The target is a bacterial high-potential iron-sulfur protein.

Target sequence: MTDETSRRNVLRAGLGMLAGALIPARALAQQKIAQKLVQYQEKPKGPQECDNCLHFVPPASCKMVDGKINPKGWCQLYAPKPKS

Starting binder: SREAMERMLRNFIRNMPPDPEINLKVFRFLVRQYGEAAIRAGKKVAREDGSENARDFLRVVEEVEAEERAAQ

Co-folded model of the target and the binder:
């Protein structure tokens, strides 16, 4: 006998779906990744640091990594800026 | 640019943690940001590298690719 407990979870369609409808796939793709997942550290790794990283947004942010970013920090998604 | 992504992924592989669940989460994020280009670049740099980390990373790339294909 499988569970007879109906999962007809009467969808609270209005609330849950409306919240989802207001967040298009592009917005979800813009969600930043947690610092822990990318081994963020507040010290450089050799010559690599956030203030010379392609993704850095001064004074203390990153395009991809969530939270406050030390300009002298580093993470696993480091990419050097191209020389101009 | 593709070159910047490949440099990022080579650094990722060099510093990759041993936890496959973390690596899957990070690469899913990169595919959300860059789409199929991240998958192509990931395969390329992993195959060129040949290290144990690169082989582990290639498995991560292929798993995420399979997830993306199943979602289509």
């Amino acid at each position: 006998m499988t569970d007879e407990t109906s999962r007809r979870n009467v969808l609270r369609a209005g609330l849950g779906m409306l919240a989802g409808a207001l967040i298009p796939a592009r917005a979800l793709a813009q969600q930043k990744i947690a610092q822990k997942l990318v081994q963020y550290q507040e010290k450089p790794k050799g010559p690599q640091e956030c203030d010379n990283c392609l993704h850095f947004v001064p004074p203390a942010s990153c395009k991809m990594v969530d939270g406050k970013i030390n300009p002298k920090g580093w993470c696993q998604l480091y990419a050097p800026k191209p020389k101009s | 640019s593709r070159e910047a992504m490949e440099r990022m992924l080579r650094n990722f592989i060099r510093n990759m943690p041993p936890d496959p669940e973390i690596n899957l989460k990070v690469f899913r994020f990169l595919v959300r940001q860059y789409g199929e280009a991240a998958i192509r670049a990931g395969k390329k740099v992993a195959r060129e590298d040949g290290s144990e980390n690169a082989r582990d990373f290639l498995r991560v790339v292929e798993e995420v690719e399979a997830e993306e294909r199943a979602a289509q």

All structures and outcomes here are computed predictions, and none is a laboratory measurement.

In the computational model, does K25→E in the binder tighten or loosen the complex with the target?

Prediction: Neither; the complex holds about as well, and the starting binder remains the reference for comparison. K25, on binder helix 2, lies against target L37, which glutamate only grazes. The hydrogen bond from binder N15 to target K45 also disappears, so neither contact seems essential.

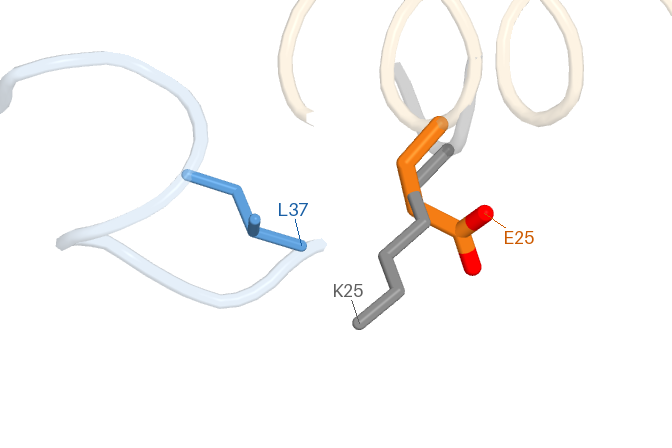
K25→E beside target L37, with the old side chain gray, the new one orange and target residues blue. Only one of the repeated predictions is pictured each time, with dashes for its possible hydrogen bonds; a bond that most other predictions lack is treated as absent in the text.

Can you assess whether V26→Y + R32→P makes this a better or a worse predicted binder?

Prediction: A far worse binder. V26 nestles among target I33, L37 and V38, and R32 just brushes target L28, but the mutant cannot be placed reliably. Tyrosine may crowd the hydrophobic patch and proline may disrupt helix 2; their effects cannot be separated.

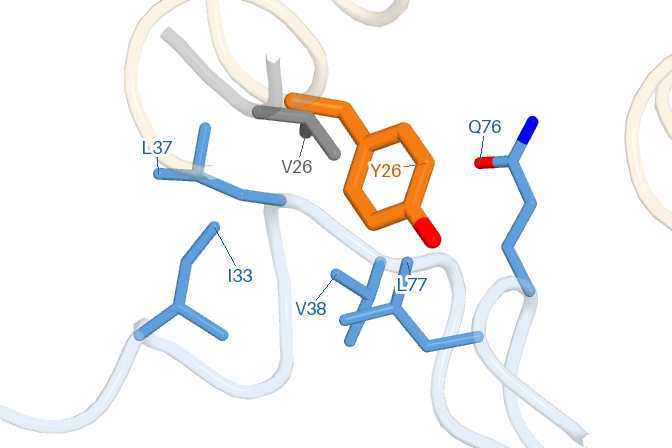
V26→Y overlaid on the reference pose, with target I33, L37, V38, Q76 and L77.

Would the binder be expected to bind better or worse after F12→R?

Prediction: Worse. F12, on helix 1, rests against target Q76 and hydrogen-bonds to it through the binder backbone. Arginine also makes a hydrogen bond to Q76 but loses the packing, which suggests that a polar contact does not fully replace the ring.

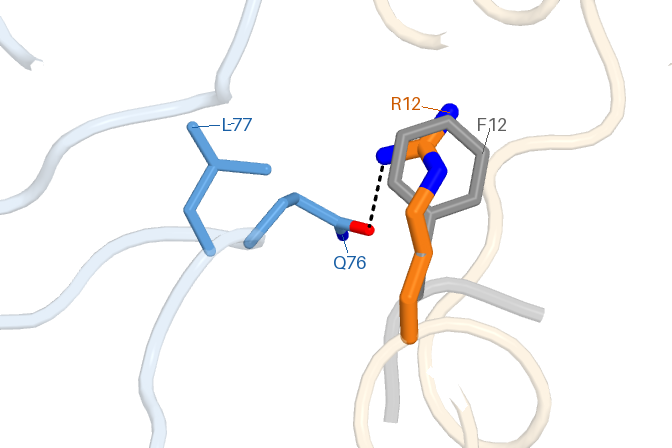
F12→R beside target Q76 and L77.

Does the F12→E mutant gain or lose predicted affinity for the target?

Prediction: It loses a great deal. The ring that lies against target Q76 is gone, and no dependable pose emerges. A short, negatively charged side chain is probably a poor substitute for that broad nonpolar surface.

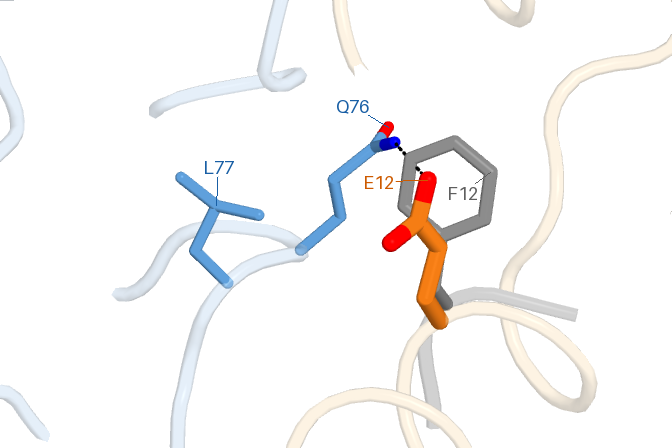
F12→E beside target Q76 and L77.

Does F12→W render the modelled binder less effective at binding the target?

Prediction: Yes, far less effective. Tryptophan touches target Q76 and L77, and new contacts appear elsewhere, yet the backbone hydrogen bonds from binder positions 12 and 15 to Q76 are lost. The larger ring may push helix 1 out of alignment.

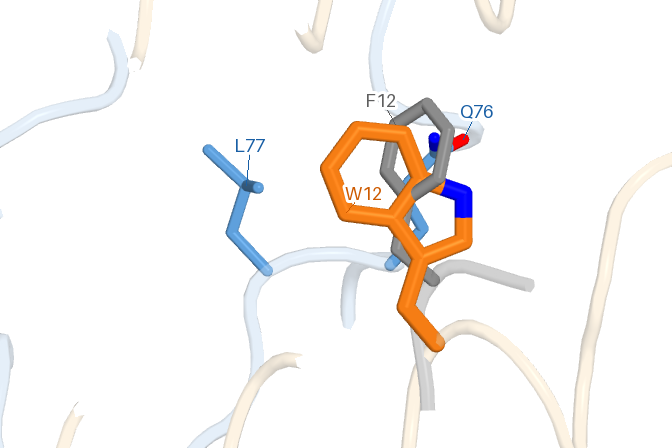
F12→W beside target Q76 and L77.

In the model, does K25→R + F29→I tighten or loosen the complex?

Prediction: It loosens the complex greatly. F29 spans target K32, I33, M64 and L77, whereas isoleucine reaches only I33, and R25 gives up target L37. The binder shifts, pulling its V26 off the hydrophobic patch. Loss of the ring is a plausible cause, although this pair does not isolate it.

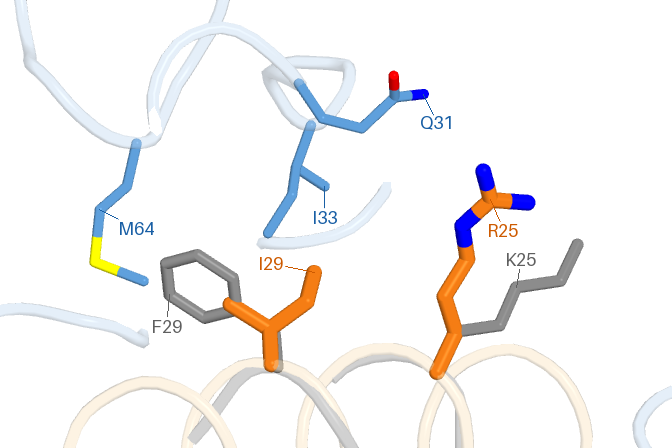
F29→I and K25→R in superimposed models, with target Q31, I33 and M64.

Would you expect F29→R + L30→R to make a better or a worse binder?

Prediction: A far worse binder, with no trustworthy pose. In the reference, both residues touch target L77, and F29 also covers target K32, I33 and M64. Burying two charges against this mostly nonpolar surface is likely to be costly.

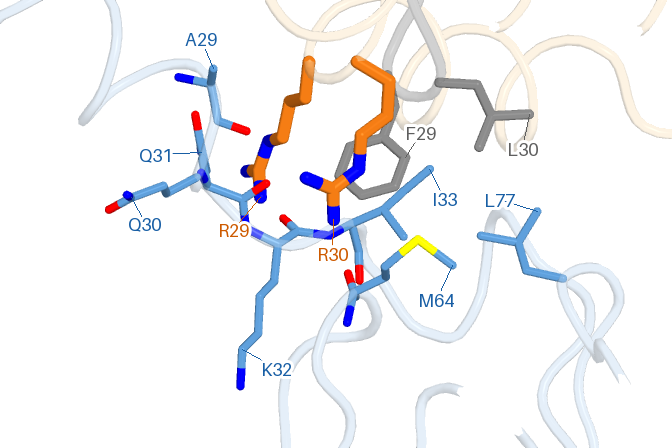
F29→R and L30→R overlaid on the reference pose, near target K32, I33, M64 and L77.

Would the modelled binder bind better or worse after V26→W?

Prediction: Much worse. Tryptophan leaves the valine's site among target I33, L37 and V38 for target M64 and L77, hydrogen-bonding to the L77 backbone. The pose changes, and binder F12 no longer lies against target Q76. The original site appears too small for this ring.

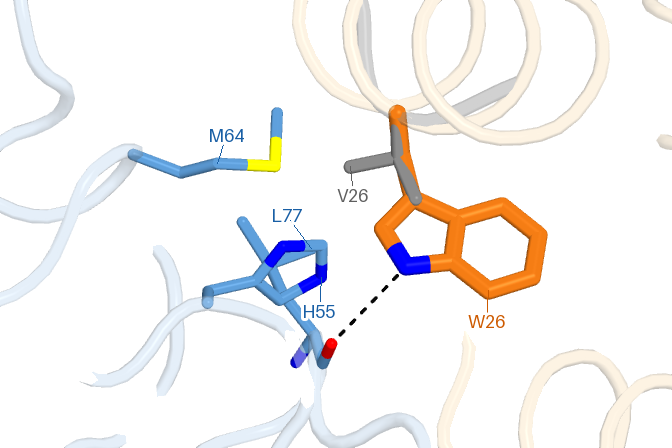
V26→W in superimposed models, with target H55, M64 and L77.

Does the I22→H + R32→V mutant gain or lose computed affinity?

Prediction: It loses heavily. Histidine keeps the isoleucine's contact with target L37 and adds hydrogen bonds to the L37 backbone and target Q76. Valine trades a glancing touch on target L28 for packing against target A29. These apparent gains do not explain the result.

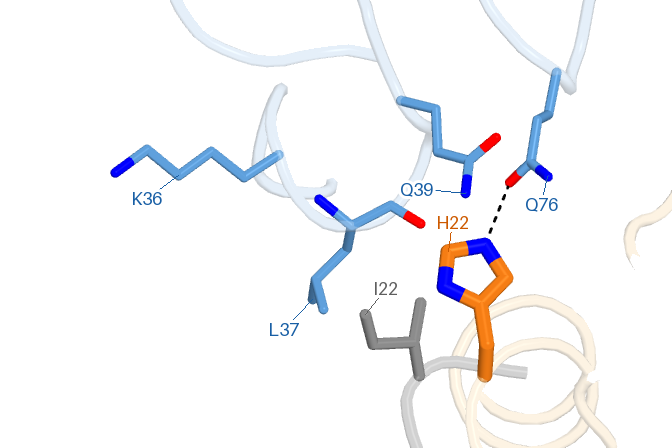
I22→H with target K36, L37, Q39 and Q76.

Is M8→Y predicted to make the binder less effective?

Prediction: Yes, much less effective. M8, on helix 1, lies against target L77, while the tyrosine mutant has no reliable placement. Flexible methionine may fit a space that a rigid ring with a polar tip cannot.

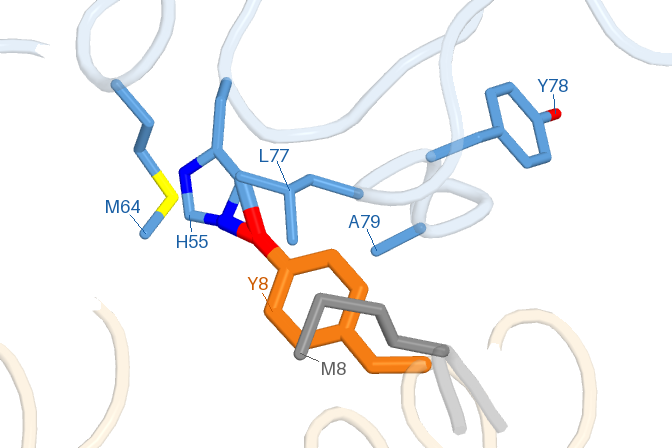
M8→Y with target H55, M64, L77, Y78 and A79.

Does E36→R tighten or loosen the computed complex?

Prediction: It tightens the complex, and this mutant becomes the reference. Neither side chain at this helix 3 position keeps a steady contact with the target, and binder N15 loses its hydrogen bond to target K45. The contacts do not account for the gain; an indirect effect of the charge reversal is one possibility.

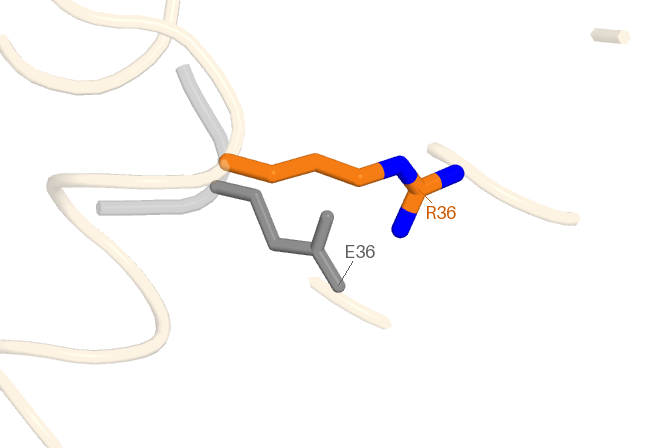
E36→R, with no target residue close enough to be drawn.

Can you judge whether N11→L + F29→R yields a better or a worse predicted binder?

Prediction: A far worse binder. Leucine cannot make the hydrogen bond from N11 to target Q48. Arginine bonds to the backbone of target A29, Q30 and K63 and still touches M64, but abandons K32 and I33. The binder moves, and its F12 and N15 lose packing. Either mutation could be responsible.

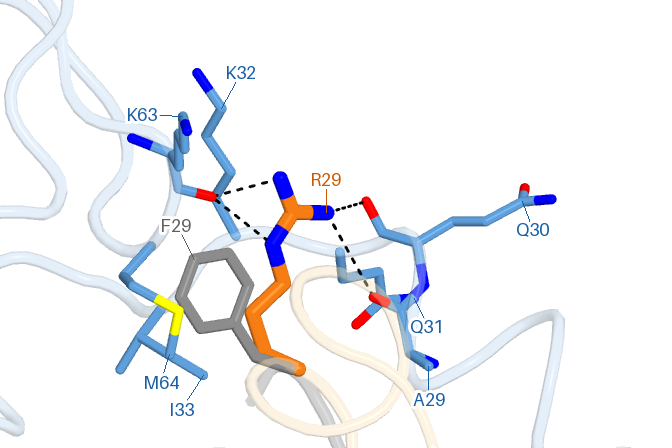
F29→R in superimposed models, near target A29, Q30, K32, I33, K63 and M64.

Would the binder be expected to bind better or worse after M5→L + I22→T?

Prediction: Better, and both mutations join E36→R in the reference. Binder position 5 has no lasting target contact before or after, and threonine touches target L37 as isoleucine does. The hydrogen bond from binder N15 to target K45 returns. The helices may settle more favorably, but neither mutation can be credited alone.

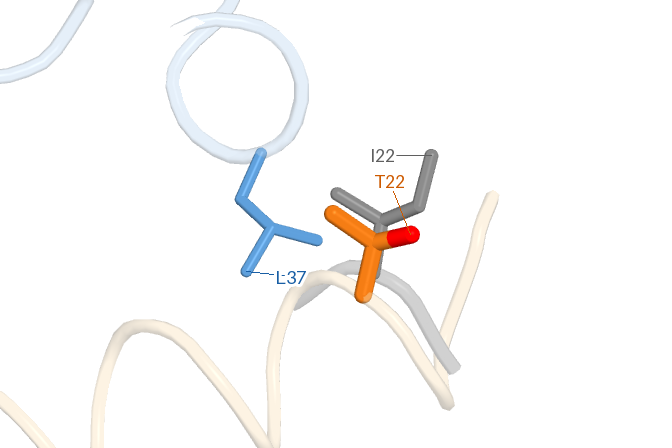
I22→T beside target L37.

Does the L30→R mutant gain or lose predicted affinity?

Prediction: It loses a great deal. Leucine's nonpolar contact with target L77 gives way to a hydrogen bond to the backbone of target Q76. Binder M8 also parts from L77, and binder V26 from target I33, suggesting that the charged side chain unsettles the surrounding hydrophobic cluster.

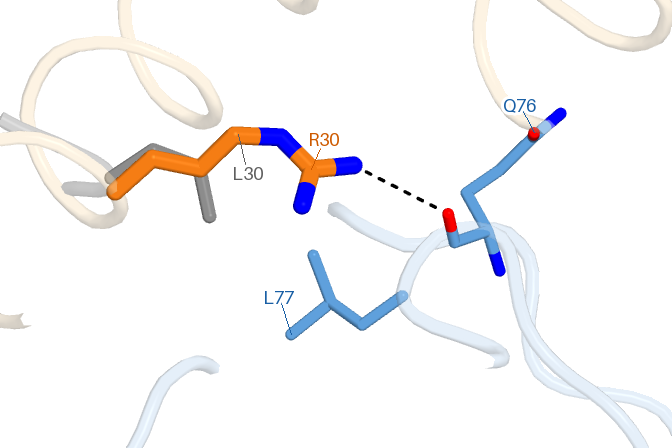
L30→R beside target Q76 and L77.

Does F12→Y render the binder less effective in the model?

Prediction: Yes, far less effective. The ring still meets target Q76, but the backbone hydrogen bond to it is lost, as is the one from binder N15 to target Q39. Even an added hydroxyl seems to upset the fit. Arginine's milder penalty here may reflect a long, flexible chain that can bend aside.

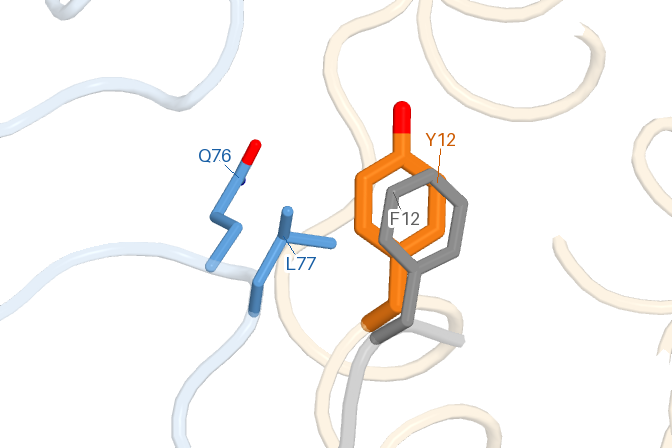
F12→Y beside target Q76 and L77.

In the model, does F29→V tighten or loosen the complex?

Prediction: It loosens the complex greatly. Valine retains target I33 but no longer reaches K32, M64 or L77. Binder L30 picks up M64 and binder Y34 bonds to target H55, without making up the loss. This single mutation supports the idea that the reach of the phenyl ring matters.

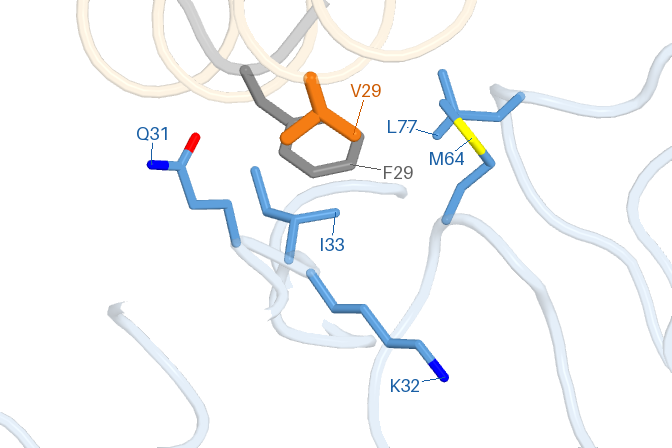
F29→V with target Q31, K32, I33, M64 and L77.

Would you expect L9→M + T22→R to give a better or a worse binder?

Prediction: A worse binder. Position 9 makes no steady target contact in either form, and arginine keeps the threonine's contact with target L37. Binder R32 gains packing against target L28, while binder N15 loses its backbone hydrogen bond to target Q39. That loss may contribute, but it cannot be traced to one mutation.

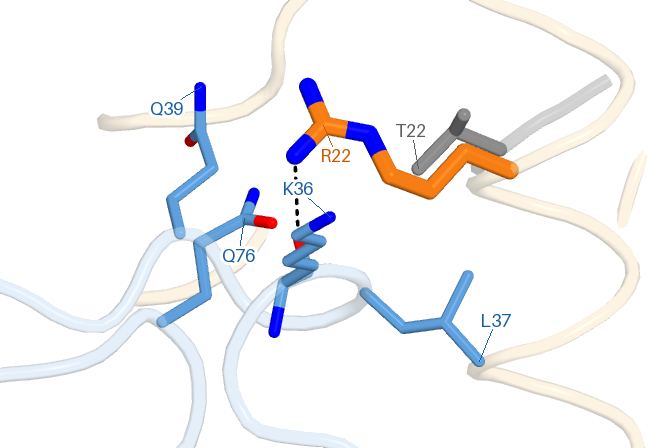
T22→R with target K36, L37, Q39 and Q76.

Would the modelled binder bind better or worse after N11→H + V26→F?

Prediction: Much worse. Histidine leans on target K45 instead of bonding to Q48. Phenylalanine keeps target V38 but exchanges I33 and L37 for L77, and binder N15 loses its backbone bond to target Q39. Crowding at position 26 would agree with the other aromatic substitutions there, though histidine may share the blame.

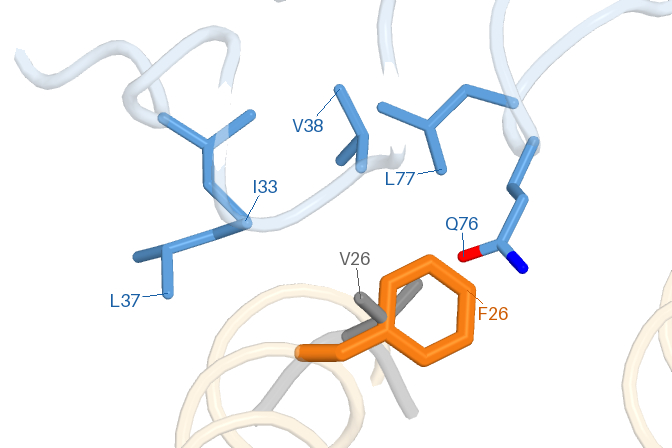
V26→F with target I33, L37, V38, Q76 and L77.

Does the P17→A + L30→Y mutant gain or lose computed affinity?

Prediction: It loses heavily. P17, in a binder loop, rests on target Q39, which alanine hardly reaches. Tyrosine keeps the leucine's contact with target L77, but binder M8 leaves target L77 and A79 for L54, and binder N15 replaces N11 in bonding to target Q48. A looser loop, a bulkier residue 30 or both may displace helix 1.

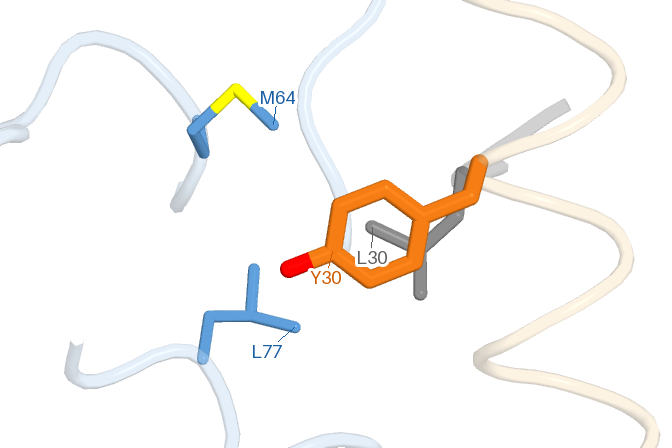
L30→Y beside target M64 and L77.

The best design carries M5→L + I22→T + E36→R. It is predicted to bind far better than the starting binder, and its interface is modelled with confidence.

Final binder: SREALERMLRNFIRNMPPDPETNLKVFRFLVRQYGRAAIRAGKKVAREDGSENARDFLRVVEEVEAEERAAQ

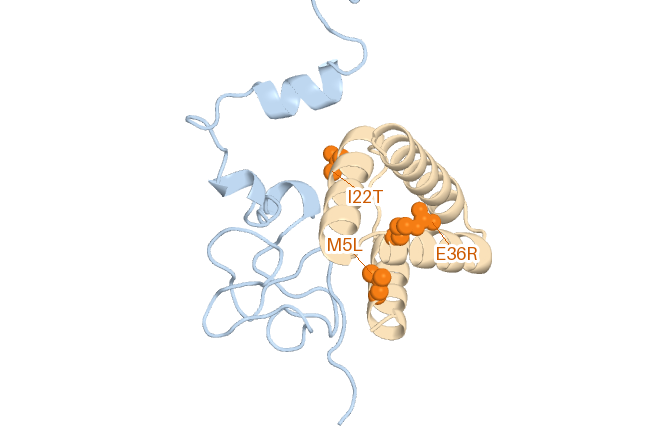
The final complex, with the target pale blue, the binder pale orange and the side chains changed by M5→L + I22→T + E36→R as orange spheres.

The predictions favor a binder that covers the target's hydrophobic patch with closely sized nonpolar side chains. On helix 2, that means compact V26 against target I33, L37 and V38, the F29 ring across target K32, I33, M64 and L77, and aliphatic L30 on L77. Helix 1 supplies flexible M8 against target H55, L77 and A79, and the plain phenyl ring of F12 against target Q76.

At the polar edge, the favored design keeps small amides, with binder N11 bonding to target Q48 and binder N15 to target Q39 and K45. Binder R7 and P17 rest on target P80 and Q39, respectively. The predicted gains lie outside the central cluster, with arginine at binder position 36 and the pairing of L5 with T22, while position 25 tolerates a charge reversal.

The models argue against bulky rings at binder positions 8 and 26, smaller side chains at 29, charge within the hydrophobic cluster, and every tested replacement for F12. They also suggest that an extra hydrogen bond is a poor trade for established packing.